The target was an SMI1/KNR4 family protein from Vibrio, and the binder was a nanobody. Treat every effect on binding described here as a prediction drawn from modeled structures, with nothing measured.

Target sequence: MNKLLKLIAENQADTLPATEERITQAESDLGITFTDEYHSYLKNVGVLSFGFVETYGLGVPDTSFLNIVNALSEFRAINNFPLSMVPIADIGDGHYYMYDNRTQNIVVVSLPGIGIKIICSDLEAFLIDLTFN

Starting nanobody: EVQLQESGGGLVQAGGSLRLSCAASGRSIIHYVMGWFRQAPGKEREFVAEIGGARGRTYYADSVKGRFTISRDNAKNTVYLQMNSLKPEDTAVYYCAAKRRLSDEYTYWGQGTQVTVSS

Computed backbone of the complex, before any changes:
Amino acid sequence: MNKLLKLIAENQADTLPATEERITQAESDLGITFTDEYHSYLKNVGVLSFGFVETYGLGVPDTSFLNIVNALSEFRAINNFPLSMVPIADIGDGHYYMYDNRTQNIVVVSLPGIGIKIICSDLEAFLIDLTFN
Amino acid sequence: EVQLQESGGGLVQAGGSLRLSCAASGRSIIHYVMGWFRQAPGKEREFVAEIGGARGRTYYADSVKGRFTISRDNAKNTVYLQMNSLKPEDTAVYYCAAKRRLSDEYTYWGQGTQVTVSS
């Protein structure tokens, strides 16, 4: 996450890094083992807000719509929603960027029909491109 | 950092309309949650409306829902409050305010503009 963190500082983007305790609790609540990559995002960034970009994550209050435990309670109400998925960002019109902790892919998920399109596998590069390009 | 300047206040008859503007400088308003507050004489400052987030989510005080509309023009770095169906109880100094999008508190404030609604 070092390149992303440098750009966050240079652009004065907003973040709320999560504690290890909150990350461990979220893994338990969601039944997901986070990848090292996703864990690093939650720990060092938490959520990211800059311009038109706001990401899901941890570090925000439990009642926040950006909190992944809160958000996934709604997503998982959709029949056959993949349990390894966590949201990254709301694209609009029922489309979301999501991270798959099983495969380490970043995907577009189209709801409610659950269409999945893989777009990349590098979370740091994806967040840089989304936020600053 | 961000500086805010309100305009558009004045005297208007009950049932009338008025549009407030808040010109921002120093930084783009897209990076903030922007809000309007008001303070009547002898009362505490109260929340009126806010707009923010990636999608421009809006929230309104119950007392103004359906009558007031907050909007933003990112190209002009300006926030608006369209006030329709004005009532004498809407009489107040109106303040534009801003907060960082992940902050709990508004920290940037304009000087205020007077709105007076006559019966």

Numbering runs sequentially along each chain and follows no antibody scheme. The target's site centered on the strand residues Asp14 to Leu16 and Val47 to Ser49. Around them lay Asn11 and Gln12, a loop carrying Phe50, Gly51 and Phe52, the hydrophobic Val60, Phe65 and Leu66, and the acidic Glu54 and Asp90. Each design was made from and compared with the working design, meaning the best one so far.

## Design 1: Asn101 and Glu102

Asparagine went in place of Arg101 and glutamate in place of Leu102, both in the binder's CDR3. The arginine had formed a salt bridge with target Glu54 and hydrogen bonds to Ser49 and the backbone of Gly51 and Val53. The leucine had rested against target Asp14, Thr15, Leu16, Val47 and Ser49.

The variant showed a large loss of predicted affinity and was dropped. It could not be placed reliably on the target. Removing a positive charge and adding a negative one probably suited this acidic, partly hydrophobic surface poorly, though neither swap could be blamed alone.

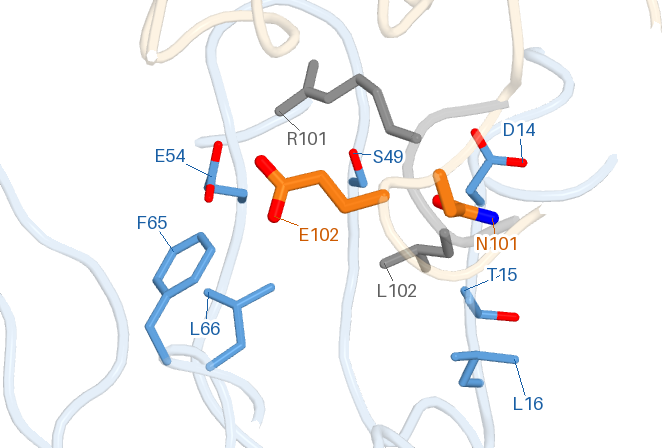
Asparagine and glutamate in place of Arg101 and Leu102, laid onto the earlier pose, with old side chains gray, new ones orange, and target residues including Asp14, Leu16, Ser49 and Glu54 blue. Each close-up shows one of several predicted models, with close polar atoms joined by dashes; a bond that most other predictions lack is treated as absent in the text.

## Design 2: Pro30

Proline went in place of Ile30 in CDR1, which had leaned on target Gly51 and Phe52. The effect on predicted binding was strongly detrimental, and no dependable pose emerged. Proline restricts the backbone and lacks an amide hydrogen, so it may have distorted the loop as well as removing the isoleucine's contacts.

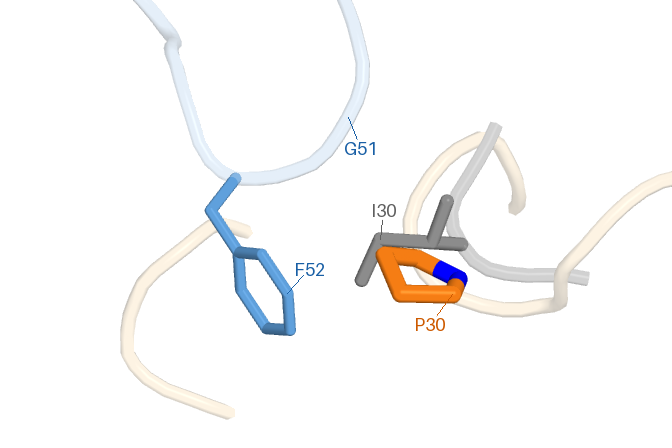
Proline in place of Ile30, beside target Gly51 and Phe52.

## Design 3: Gly100

Glycine went in place of Arg100 in CDR3. The arginine had lain against target Asp14, forming a salt bridge with it, and had hydrogen-bonded to the backbone of Gln12. Were the binder to take on this swap, the expected result would be a loss of binding. Glycine made no lasting contact with the target, so the missing charge pair and hydrogen bond were the likely cost.

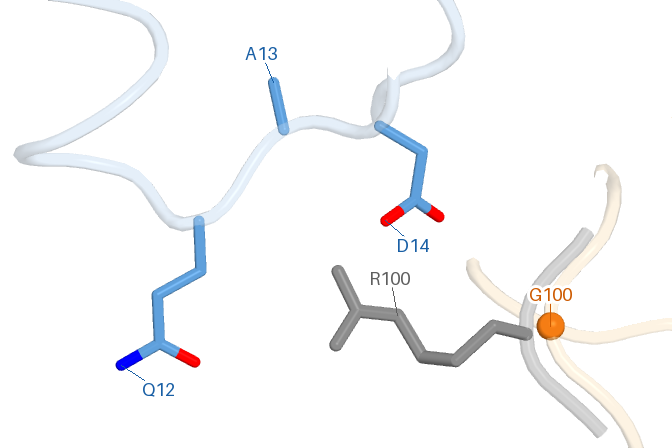
Glycine in place of Arg100, near target Gln12, Ala13 and Asp14.

## Design 4: Lys101 and Phe102

Still on the starting nanobody, lysine went in place of Arg101, the partner of target Glu54 and Ser49, and phenylalanine in place of Leu102, which sat on the target's strands. What this variant did to predicted binding was improve it, and it became the working design.

Phe102 kept all the leucine's contacts and also reached target Leu48, Val60 and Leu66. Lys101 lay along target Asp14 and Ser49 and hydrogen-bonded to Ser49 and the Gly51 backbone, but lacked the salt bridge to Glu54. The larger ring plausibly filled a hydrophobic hollow more completely, although this design alone could not separate the swaps.

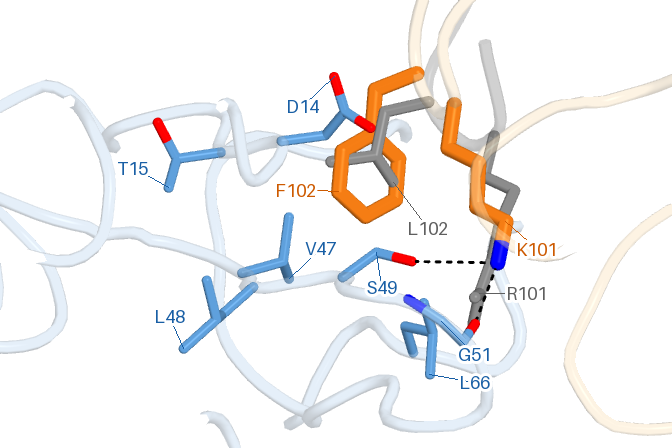
Lysine and phenylalanine in place of Arg101 and Leu102, with target Asp14, Val47, Leu48, Ser49, Gly51 and Leu66.

## Design 5: Arg101

Arginine returned in place of Lys101, which had touched target Asp14, Ser49 and Gly51. Here the swap kept modeled binding about steady, and the working design retained lysine.

The salt bridge to target Glu54 came back, and binder Arg55 gained close contact with target Asp90, without evident benefit. Either positive residue apparently served at 101, which pointed to Phe102 as the source of the previous gain.

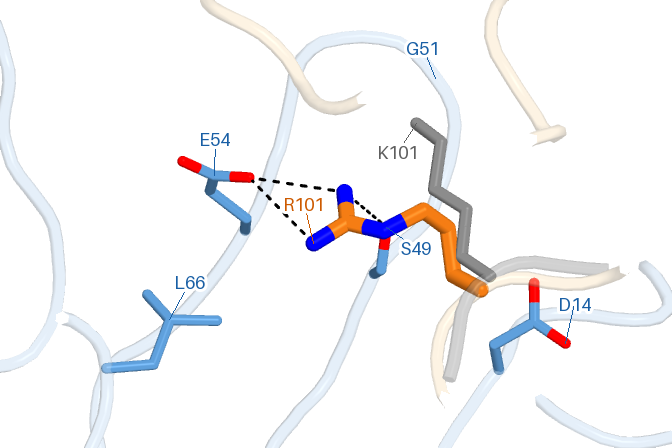
Arginine in place of Lys101, with target Asp14, Ser49, Gly51 and Glu54.

## Design 6: Lys100

Lysine went in place of Arg100, which had touched target Gln12 and Asp14, with a hydrogen bond to the former's backbone and a salt bridge to the latter. The variant lost predicted affinity and was set aside.

The lysine only grazed Asp14. Positive charge alone seemed insufficient here, perhaps because arginine's flat guanidinium group can donate hydrogen bonds to a carboxylate and a backbone carbonyl over a wider span.

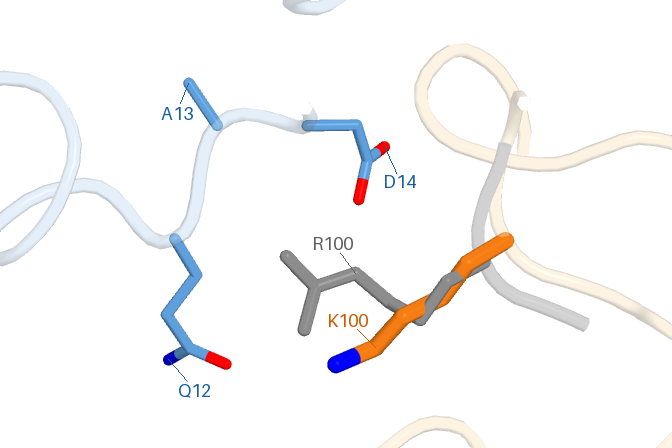
Lysine in place of Arg100, near target Gln12, Ala13 and Asp14.

## Design 7: Leu27

Leucine went in place of Arg27 in CDR1, which had hydrogen-bonded to the backbone of target Asn11 and Gln12. The effect on computed binding was severely detrimental, and the nanobody's position became uncertain. A leucine side chain cannot make those bonds, which may have anchored this edge of the interface.

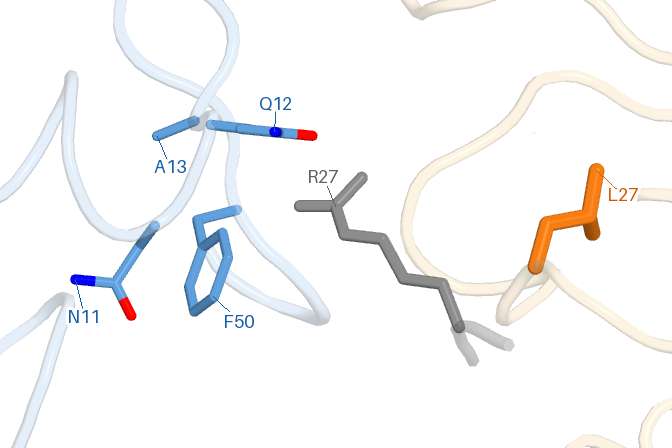
Leucine in place of Arg27, near target Asn11, Gln12, Ala13 and Phe50.

## Design 8: Lys102

Lysine went in place of Phe102, whose ring had covered the target's strands and reached Val60 and Leu66. Relative to the working design, the variant sharply reduced predicted binding and yielded no trustworthy pose. Burying a charge among largely hydrophobic neighbors was probably costly, even with target Asp14 nearby.

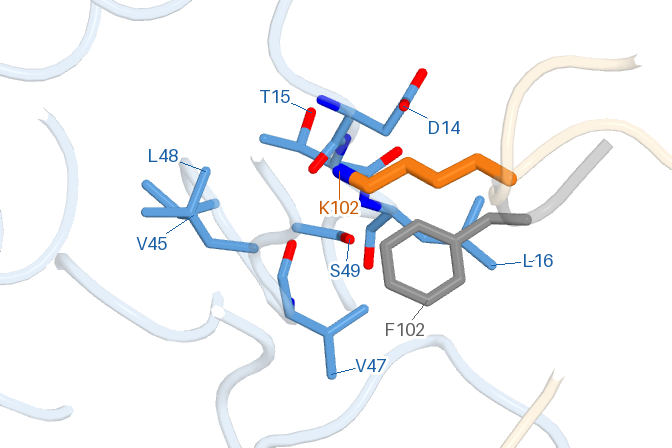
Lysine in place of Phe102, laid onto the earlier pose, with target Asp14, Leu16, Val45, Val47 and Leu48.

## Design 9: Trp102

Tryptophan went in place of Phe102, in the hollow lined by target Leu16, Val47, Leu48, Val60 and Leu66. Here the swap greatly lowered expected binding, and the complex could not be modeled with confidence. Being aromatic was evidently not enough, and the fused rings may have been too bulky for the space.

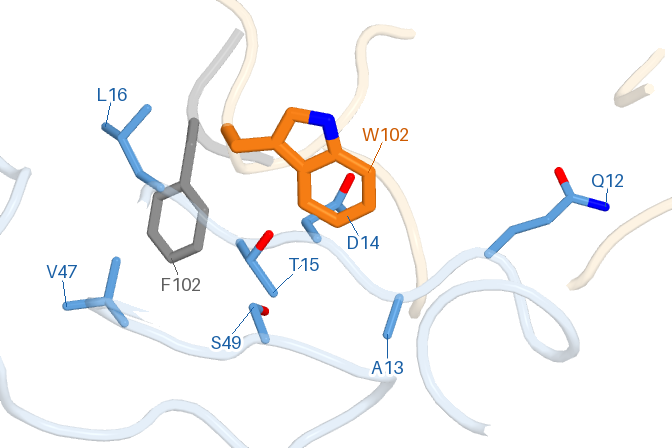
Tryptophan in place of Phe102, laid onto the earlier pose, with target Gln12 to Leu16, Val47 and Ser49.

## Design 10: Gly57 and Tyr102

Glycine went in place of Arg57 in CDR2, which had rested on target Phe65, and tyrosine in place of Phe102 in the hollow. The variant suffered a large loss of predicted affinity and had no reliable placement. Tyrosine's hydroxyl might have been buried without a partner, or glycine might have loosened CDR2, and the paired swaps left the cause open.

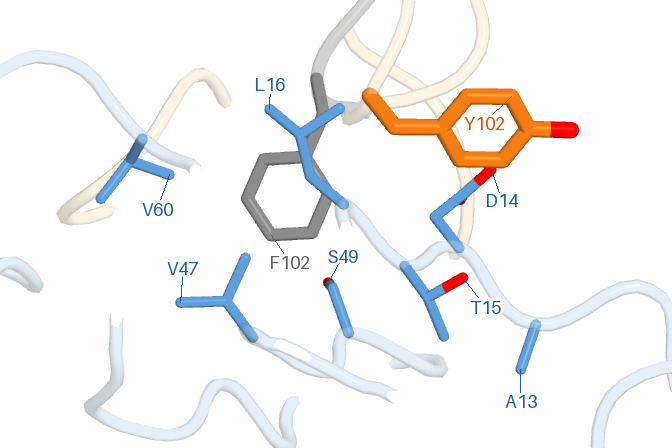
Tyrosine in place of Phe102, laid onto the earlier pose, with target Asp14, Leu16, Val47, Ser49 and Val60.

## Design 11: Tyr30 and Ser102

Tyrosine went in place of Ile30, the neighbor of target Gly51 and Phe52, and serine in place of Phe102 on the target's strands. The effect on modeled binding was heavily detrimental, with no convincing pose. Small, polar serine probably left the hollow unfilled, but the tyrosine's share could not be separated.

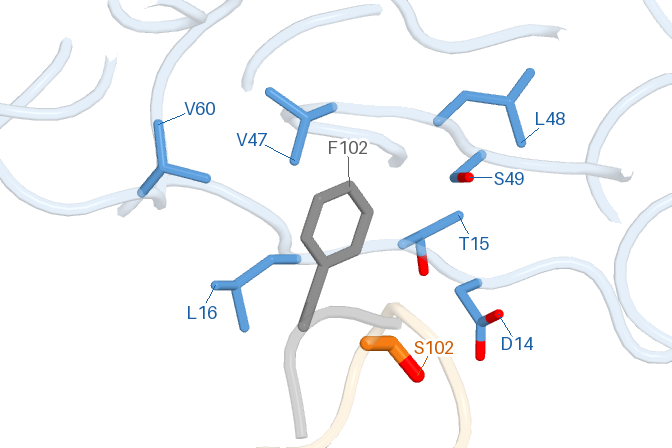
Serine in place of Phe102, laid onto the earlier pose, with target Leu16, Val47, Leu48, Ser49 and Val60.

## Design 12: His54

Histidine went in place of the binder's Ala54 in CDR2, which had touched target Phe52 and Glu54. Were the binder to take on this swap, the predicted result would be better binding, so His54 joined Lys101 and Phe102 in the working design.

The histidine hydrogen-bonded to target Glu54 and lay against both it and Phe65, leaving Phe52. Elsewhere, binder His31 settled against target Gly51, while binder Lys101 lost its hydrogen bond to target Ser49. The imidazole ring probably suited this spot by offering a polar group to the acid and a flat surface to the aromatic neighbor.

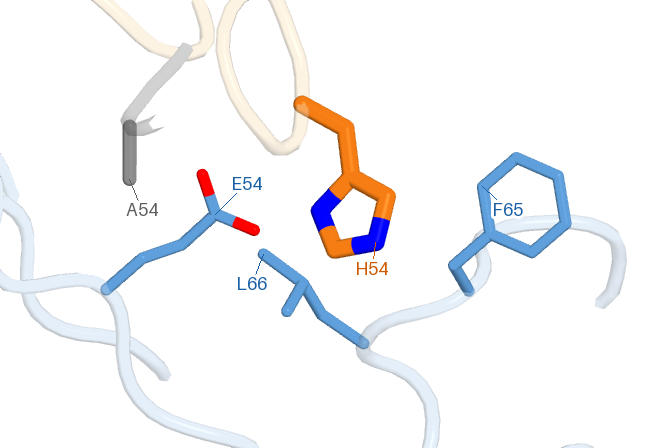
Histidine in place of Ala54, with the old binder laid onto the new pose, beside target Glu54, Phe65 and Leu66.

## Design 13: Gly55 and Leu101

Glycine went in place of Arg55 in CDR2, which had formed a salt bridge with target Asp90, and leucine in place of Lys101, which had lain along target Asp14 and Ser49. Taking on both swaps would be expected to bring a large loss of binding. No dependable pose emerged. Removing two positive charges that faced acidic residues was a plausible cause, though either swap might have dominated.

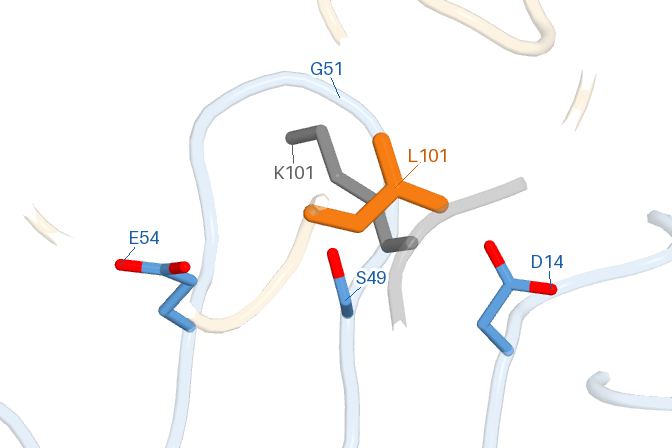
Leucine in place of Lys101, with target Asp14, Ser49, Gly51 and Glu54.

## Design 14: Ile102

Isoleucine went in place of Phe102, which still spanned the target's strands, Val60 and Leu66. What this variant did to predicted binding was reduce it greatly.

Isoleucine reached only target Asp14, Thr15 and Leu16. Binder Arg27 and Arg100 also lost their hydrogen bonds to the backbone of target Asn11 and Gln12, respectively, and binder Lys101 parted from target Asp14. The shorter, branched side chain seemed to fit the hollow poorly and to unsettle the surrounding interface.

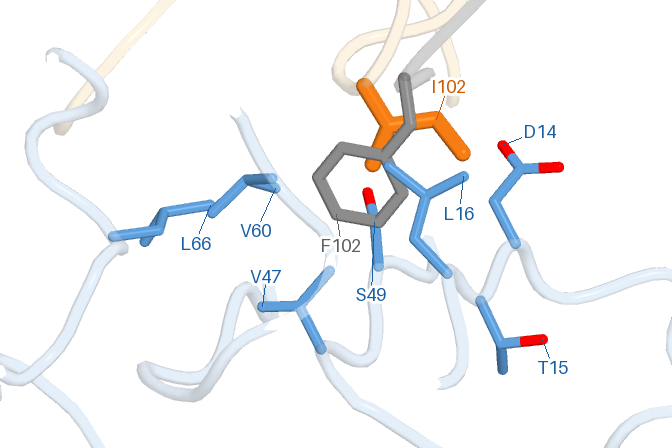
Isoleucine in place of Phe102, with target Asp14, Thr15, Leu16, Val47, Val60 and Leu66.

## Design 15: Asp53 and Leu102

Aspartate went in place of Gly53 in CDR2, which had made no lasting target contact, and leucine in place of Phe102 in the hollow. Here the swaps lowered computed binding steeply, and neither was kept.

Asp53 also found no stable partner. Leucine fell short of target Leu48, Val60 and Leu66, and binder Lys101 lost contact with target Asp14 and Ser49. The shorter reach agreed with the earlier evidence for phenylalanine, but the aspartate could also have contributed through its charge or by altering the loop.

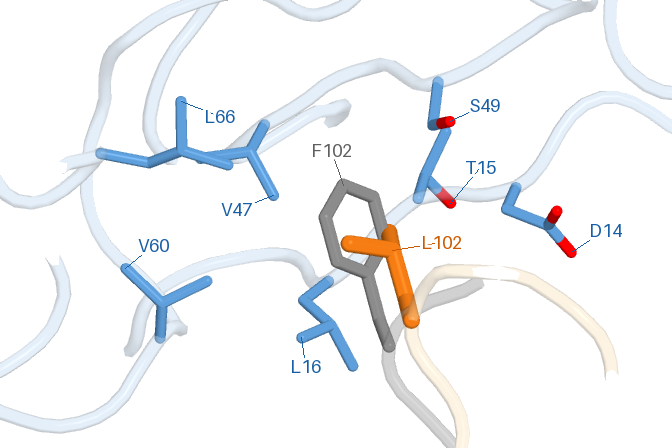
Leucine in place of Phe102, with target Asp14, Leu16, Val47, Ser49, Val60 and Leu66.

## What the target wanted

Design 12 was the best overall, carrying histidine in place of Ala54, lysine in place of Arg101 and phenylalanine in place of Leu102. Its predicted binding was far better than the starting nanobody's, and its interface was modeled with moderate confidence.

Final nanobody: EVQLQESGGGLVQAGGSLRLSCAASGRSIIHYVMGWFRQAPGKEREFVAEIGGHRGRTYYADSVKGRFTISRDNAKNTVYLQMNSLKPEDTAVYYCAAKRKFSDEYTYWGQGTQVTVSS

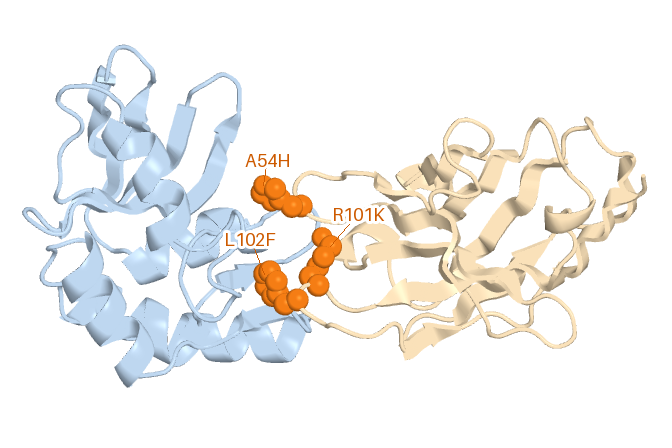
The whole final complex, with the target pale blue, the binder pale orange, and the changed side chains His54, Lys101 and Phe102 as orange spheres.

The predictions favored phenylalanine at binder position 102, reaching across the target's strands to Val60 and Leu66. Around it they favored arginine at 100 for target Asp14 and Gln12, arginine at 27 for the backbone of target Asn11 and Gln12, and either lysine or arginine at 101. Histidine at 54 suited target Glu54 and Phe65, while binder Ile30 and His31 covered the target loop from Phe50 to Phe52. His31 was never varied, and binder Arg55, the partner of target Asp90, was changed only alongside another swap, so their individual importance remained uncertain.

The predictions disfavored lysine, tryptophan or isoleucine at 102, proline at 30, leucine at 27, and glycine or even lysine at 100. Paired swaps also cautioned, less directly, against polar residues at 102 and against stripping positive charge from the loops facing this acidic site.